The chemical problem on this bacterial RTX toxin-activating lysine-acyltransferase was to cover a mixed surface: greasy helical side chains, an exposed strand edge with backbone groups to pair, and scattered charges of both signs. All structures and outcomes here came from computational prediction, so real binding may differ.

Target sequence: MTHKNNGDTGASPFTHDAPEGAVRSVSQVFGEVVWLMSQSPLHKNFFIADLEWMIMVPVMLKQFRMFYDQDKPIGCAFWGTVSDEVEERLKSGNAKLKPQDWKSGDNLWCIEVIAPFGGHEAMLQDLKENVFAEREISYLWNEDGKGVVKSV

Starting 91-residue minibinder: MKPFNSPSYRALRREVRKNMRAAFAAEMRANGLGDATDEELSALFDELHPDKGGINVADAEDLGLLLTEEEAYEVLDWFFPGFSEAVRRRR

Predicted structure:
Amino acid sequence: MTHKNNGDTGASPFTHDAPEGAVRSVSQVFGEVVWLMSQSPLHKNFFIADLEWMIMVPVMLKQFRMFYDQDKPIGCAFWGTVSDEVEERLKSGNAKLKPQDWKSGDNLWCIEVIAPFGGHEAMLQDLKENVFAEREISYLWNEDGKGVVKSV
Amino acid sequence: MKPFNSPSYRALRREVRKNMRAAFAAEMRANGLGDATDEELSALFDELHPDKGGINVADAEDLGLLLTEEEAYEVLDWFFPGFSEAVRRRR
């Protein structure tokens, strides 16, 4: 039980005037994403070293969106604005990005959707409608073992 | 967080909860409840994870991630020397 001092500012618990919590908030997002990966057959075998380029970079750049059932994470999506060179690499099926690739140009890509309980199409549609003002978003999809470039 | 109640989010919520229920049941059976029926495990799931709302969606600001671009670049430069220079040069 913590004491409250008379100096309580009365700030709403929903304000964005958090103290040094930005570092804690990054750590919490990181932990929730890792938990989602552990629930996903597609993602559970990544190395810890992969988390730097795949999660830490886009989270630090604020190029992500989280999805929850109440307070339980159910999915997340990560995007980048990439150069023509990076886009050609993605189209060839190589989704690994250097840190700077996430923000290297103007081609909008959803690099990863982690949705172990389903709903990846709805999450992509949410990005198109609510984040990118109807911009076309490219992504890779596994269709019968073949990587296919799709867009929404 | 911003709750969404569109028809697509209602369908998403149903699909997600169905899959969470299946995963819960498999885990419970593997951990000592192997004789439990689907009905028993579904009832336990609903007790522990009641269906009380829609899907909530959050961006960085909704989650309280208040780092400025400059602060983020400083951290990223620490981990990846030359990051911010490379990003600004390639824009």

The binder's first helix lay against target I74 and F117, its residues 56–58 paired with the target strand at M66–Y68, and its last two helices covered target M56, V57, M60, L61 and P99. Each mutant was compared with the parent sequence, meaning the best design up to that point.

## H49→Q

With H49→Q in a binder loop, predicted binding was improved. Both side chains packed against target K72, so the local contacts did not explain the gain. Elsewhere, binder F4 picked up target F67 and A122, while binder Y9 let go of target D126. This mutant became the parent sequence.

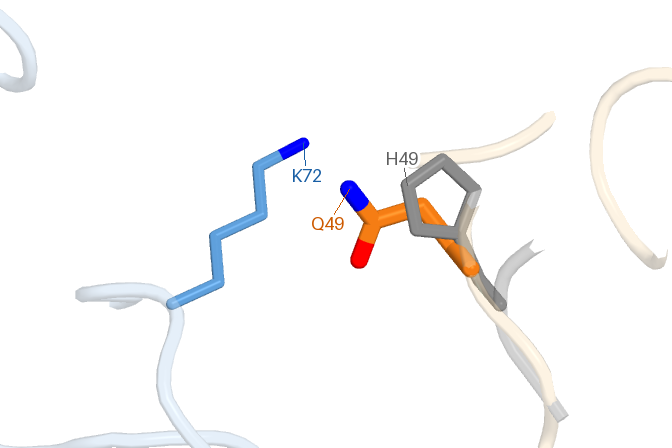
H49→Q beside target K72, with the old side chain gray, the new one orange and target residues blue. In every panel, a dashed line is a polar contact in that particular model; the text goes by what most predictions agree on, which may be fewer bonds.

## L66→N

L66→N left predicted binding unchanged and was not kept. This loop leucine had no consistent contact with the target, and asparagine only grazed target K62. The side chain probably contributed little, whether greasy or polar.

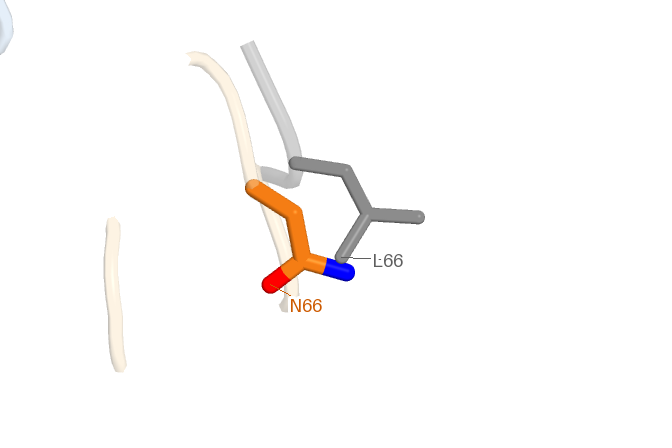
L66→N, with no target residue near enough to draw.

## N56→Q

Lengthening a binder strand residue with N56→Q made no real difference to predicted binding, so asparagine stayed. Both residues made a backbone hydrogen bond with target Y68, an interaction that needs no particular side chain.

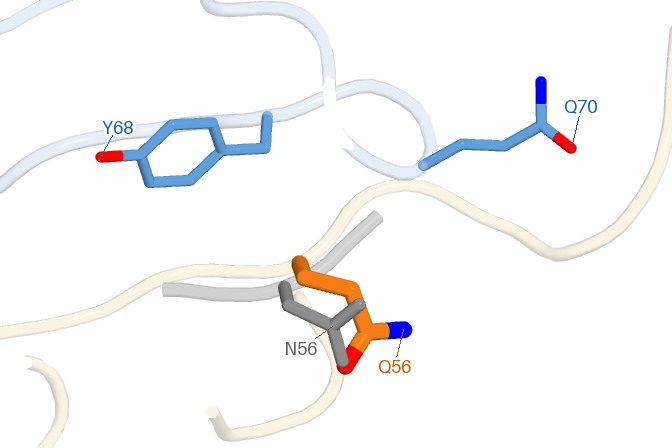
N56→Q with target Y68 and Q70.

## V87→I

Predicted binding was unchanged by V87→I in the binder's last helix, and valine was retained. Either residue rested against target Q100 and K103. The extra carbon found no new partner beside these polar side chains.

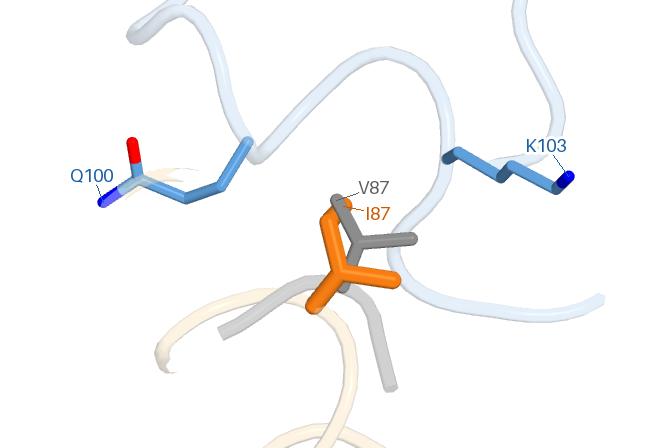
V87→I with target Q100 and K103.

## L67→Y

The loop mutation L67→Y was predicted to neither boost nor diminish binding and was set aside. Tyrosine kept leucine's packing on target M60 and backbone hydrogen bond to K62. It added packing on target V26 and K62 and hydrogen bonds to the V59 and M60 backbone, while binder Y73 lost its hydrogen bond to target K103. A richer set of local contacts brought no net gain.

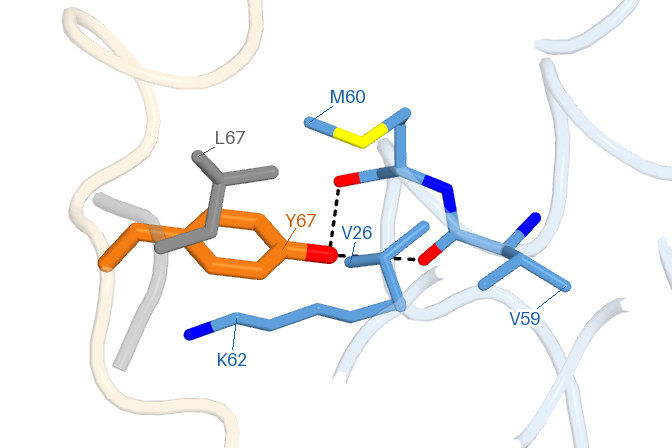
L67→Y with target V26, V59, M60 and K62.

## D62→E

D62→E reduced predicted binding, so the parent sequence stood. The loop aspartate had just brushed target A22, and glutamate made no lasting contact. Binder F4 also left target F67 and A122, while binder Y9 regained D126. These shifts offered no clear cause, though the shorter side chain may have suited the loop's shape better.

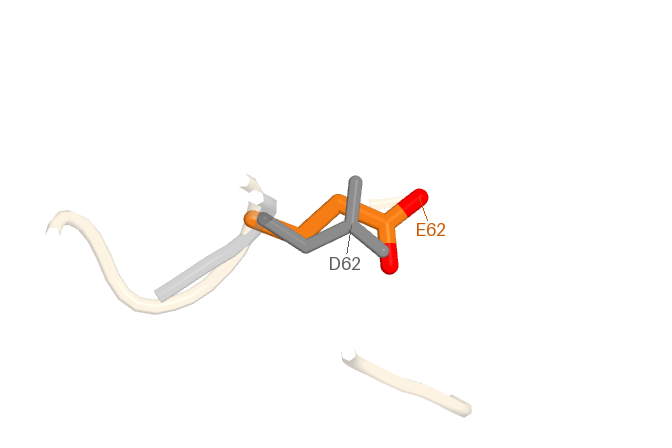
D62→E, with no target residue within drawing range.

## A72→L

Putting A72→L into the binder's third helix was predicted to diminish binding, and it was dropped. Alanine had sat against target M60. Leucine touched both M60 and K62, but binder L67 lost its own packing on M60. The larger side chain likely crowded a spot that was already filled.

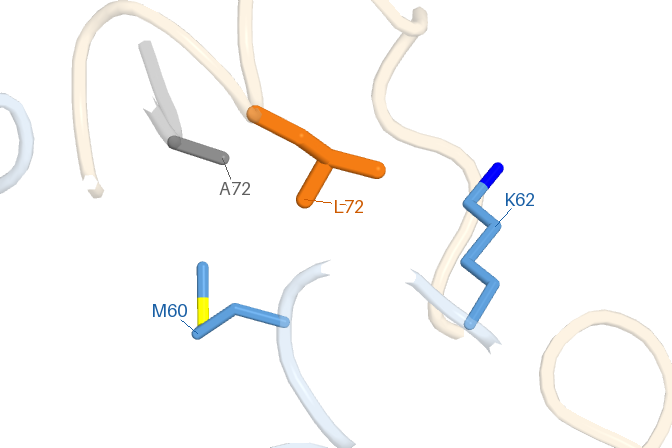
A72→L with target M60 and K62.

## P3→E

P3→E, in the binder's first strand, was predicted to boost binding and joined Q49 in the parent sequence. Neither residue held a contact with the target, so the effect was presumably indirect. Binder K2 no longer sat near the like charge of target R65, F4 left target F67 and A122, and binder Y9 hydrogen-bonded to target D126 and N130.

Removing proline may have let the N-terminus settle differently. However, D62→E had produced much of the same rearrangement with the opposite outcome, so those contacts were an incomplete explanation.

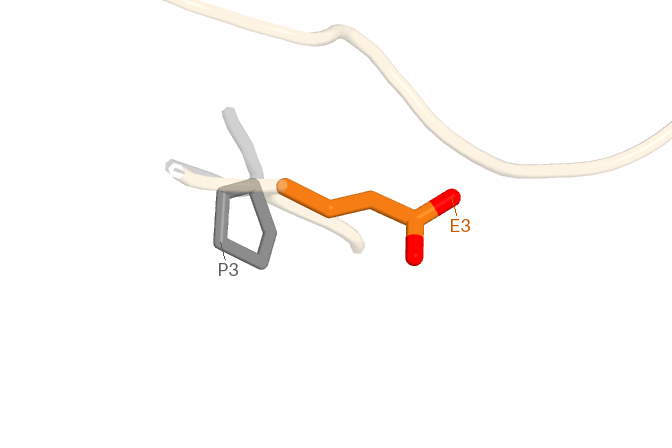
P3→E, with no target residue close enough to show.

## N56→R

For N56→R, predicted binding stayed level, and the mutation was not adopted. Arginine preserved the hydrogen bonds to the backbone of target Y68 and Q70, packed on Q70 and formed a salt bridge with D71. Exposed salt bridges often barely repay the cost of shedding water and ordering a long side chain, which may have applied here.

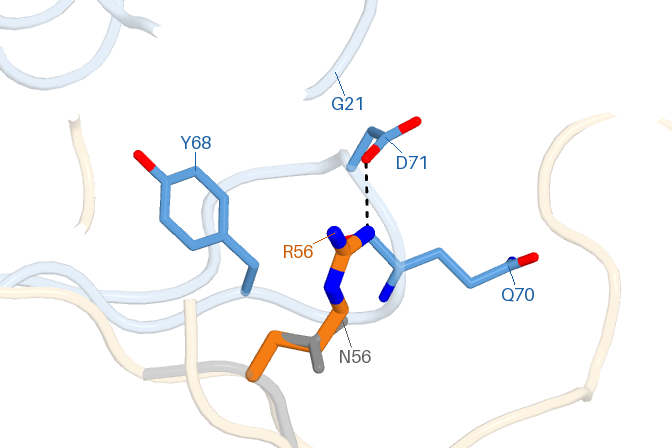
N56→R with target G21, Y68, Q70 and D71.

## A72→D

A72→D sharply reduced predicted binding and was discarded. Aspartate exchanged alanine's packing on target M60 for a salt bridge with K62. Binder L67 also lost M60, and binder F79 and F80 lost target M56. A charge at the edge of this hydrophobic patch apparently unsettled it. Together with the leucine mutant, this suggested that position 72 needed to be both small and nonpolar.

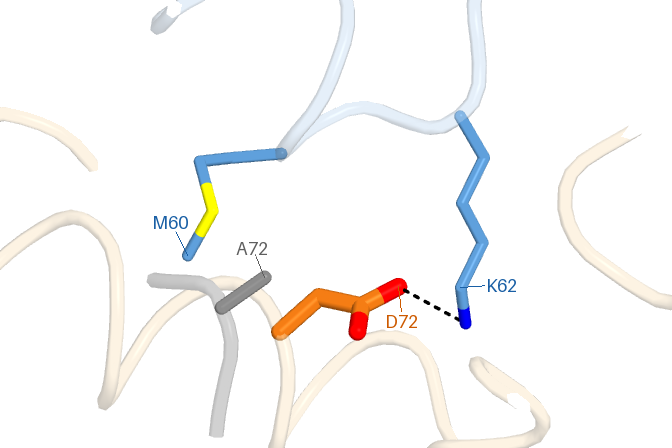
A72→D with target M60 and K62.

## A60→Y

Predicted binding fell with A60→Y, so the loop kept its alanine. Tyrosine touched the same target residues, K62 and F64, but its neighbours shifted. The backbone hydrogen bond with target R24 passed from binder L63 to D62, binder L65 lost target S25, and binder M20 lost its packing on target D69. The ring probably displaced the loop without finding a new partner.

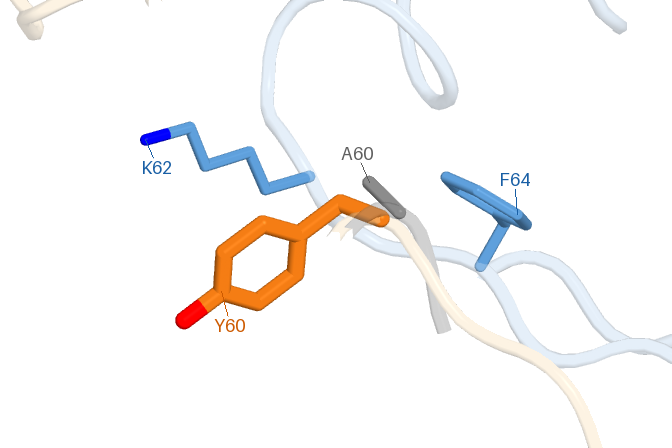
A60→Y with target K62 and F64.

## Y73→F

Removing a hydroxyl with Y73→F in the third helix left predicted binding about the same, and tyrosine remained. The ring still packed on target L61, and the hydrogen bond to target K103 gave way to packing. The ring seemed to matter more than its hydroxyl.

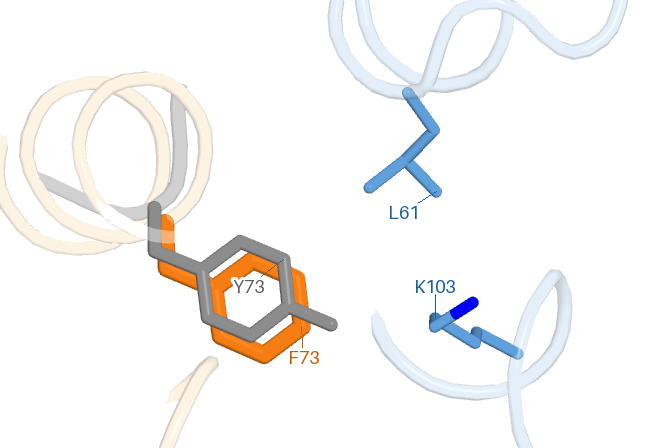
Y73→F with target L61 and K103.

## N56→M

N56→M had no appreciable effect on predicted binding and was not carried forward. Methionine kept the backbone pairing with target Y68 and packed on Y68 and Q70, giving up the hydrogen bond to the Q70 backbone. Amide, charged and nonpolar side chains had all performed alike here, suggesting that the backbone did the work.

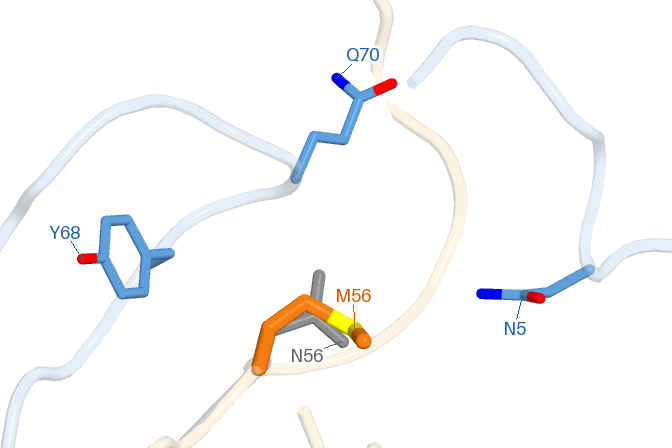
N56→M with target N5, Y68 and Q70.

## E15→R

The charge reversal E15→R in the first helix was predicted to diminish binding greatly, and glutamate was kept. It had packed against target G118, whereas the arginine mutant could not be placed reliably on the target, leaving no contacts to interpret. Greater length or positive charge could have been responsible, but this mutant could not separate the two.

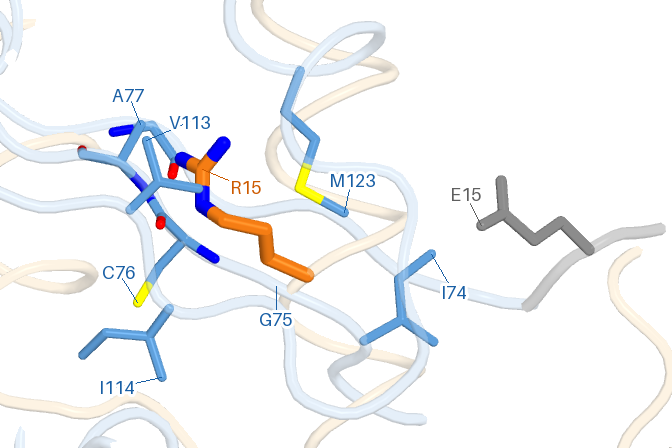
E15→R laid onto the earlier design's pose, with target R65, I74, G75, C76, A77, V113, I114 and M123.

## L65→I

With L65→I, predicted binding was unchanged, and the parent sequence was retained. Both isomers packed from the binder loop onto target S25, V26 and F64. Binder L63 gained contacts with target V29 and M66 to no evident benefit.

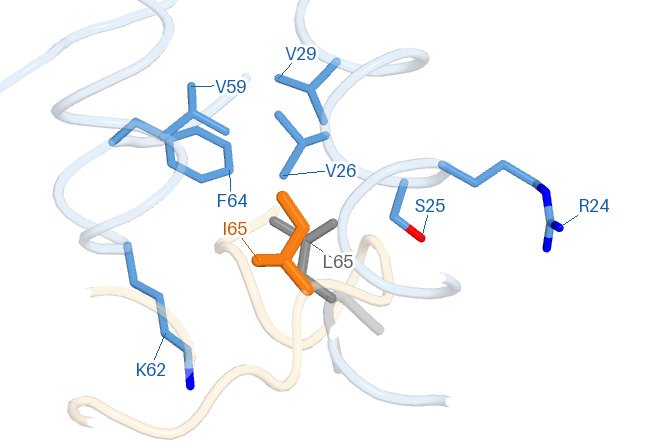
L65→I with target R24, S25, V26, V29, V59, K62 and F64.

## What the predictions favored

The best design carried P3→E/H49→Q, and its predicted binding was greatly improved over the start. In its confidently modelled interface, binder Q49 also hydrogen-bonded to the side chain and backbone of target D69.

Final sequence: MKEFNSPSYRALRREVRKNMRAAFAAEMRANGLGDATDEELSALFDELQPDKGGINVADAEDLGLLLTEEEAYEVLDWFFPGFSEAVRRRR

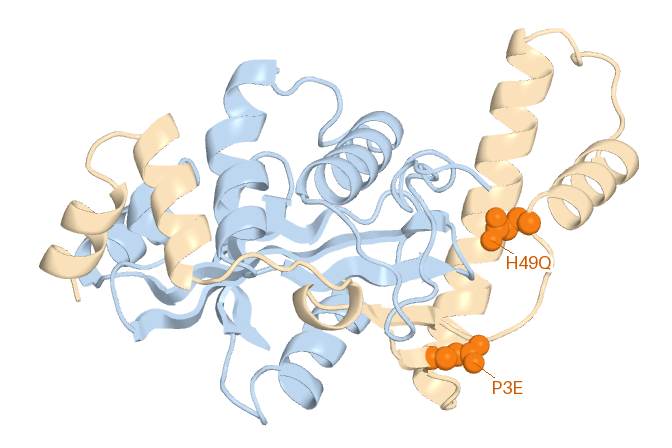
The final complex, with the target pale blue, the binder pale orange and the side chains that differ from the start as orange spheres.

The models favored hydrophobic cover on both sides of a paired strand. Binder L76, F79, F80 and F83 covered target M56, V57, M60, L61 and P99, while binder V16 and M20 covered target I74 and F117, although none of these was mutated. Between them, binder residues 56 and 58 supplied backbone hydrogen bonds to target Y68 and M66. Binder Y9 and R17 added polar contacts with target D126 and D69, respectively.

Among the tested binder positions, the predictions favored glutamate at 3 and 15, glutamine at 49, aspartate at 62 and alanine at 60 and 72. Either aliphatic side chain tried served at 65 and 87, leucine or tyrosine at 67, and either aromatic ring at 73, while 56 and 66 were tolerant. The changes to avoid were bulk at 60 or 72, a longer acid at 62, and above all aspartate at 72 or arginine at 15. New salt bridges did not help, least of all when they came at the expense of hydrophobic packing.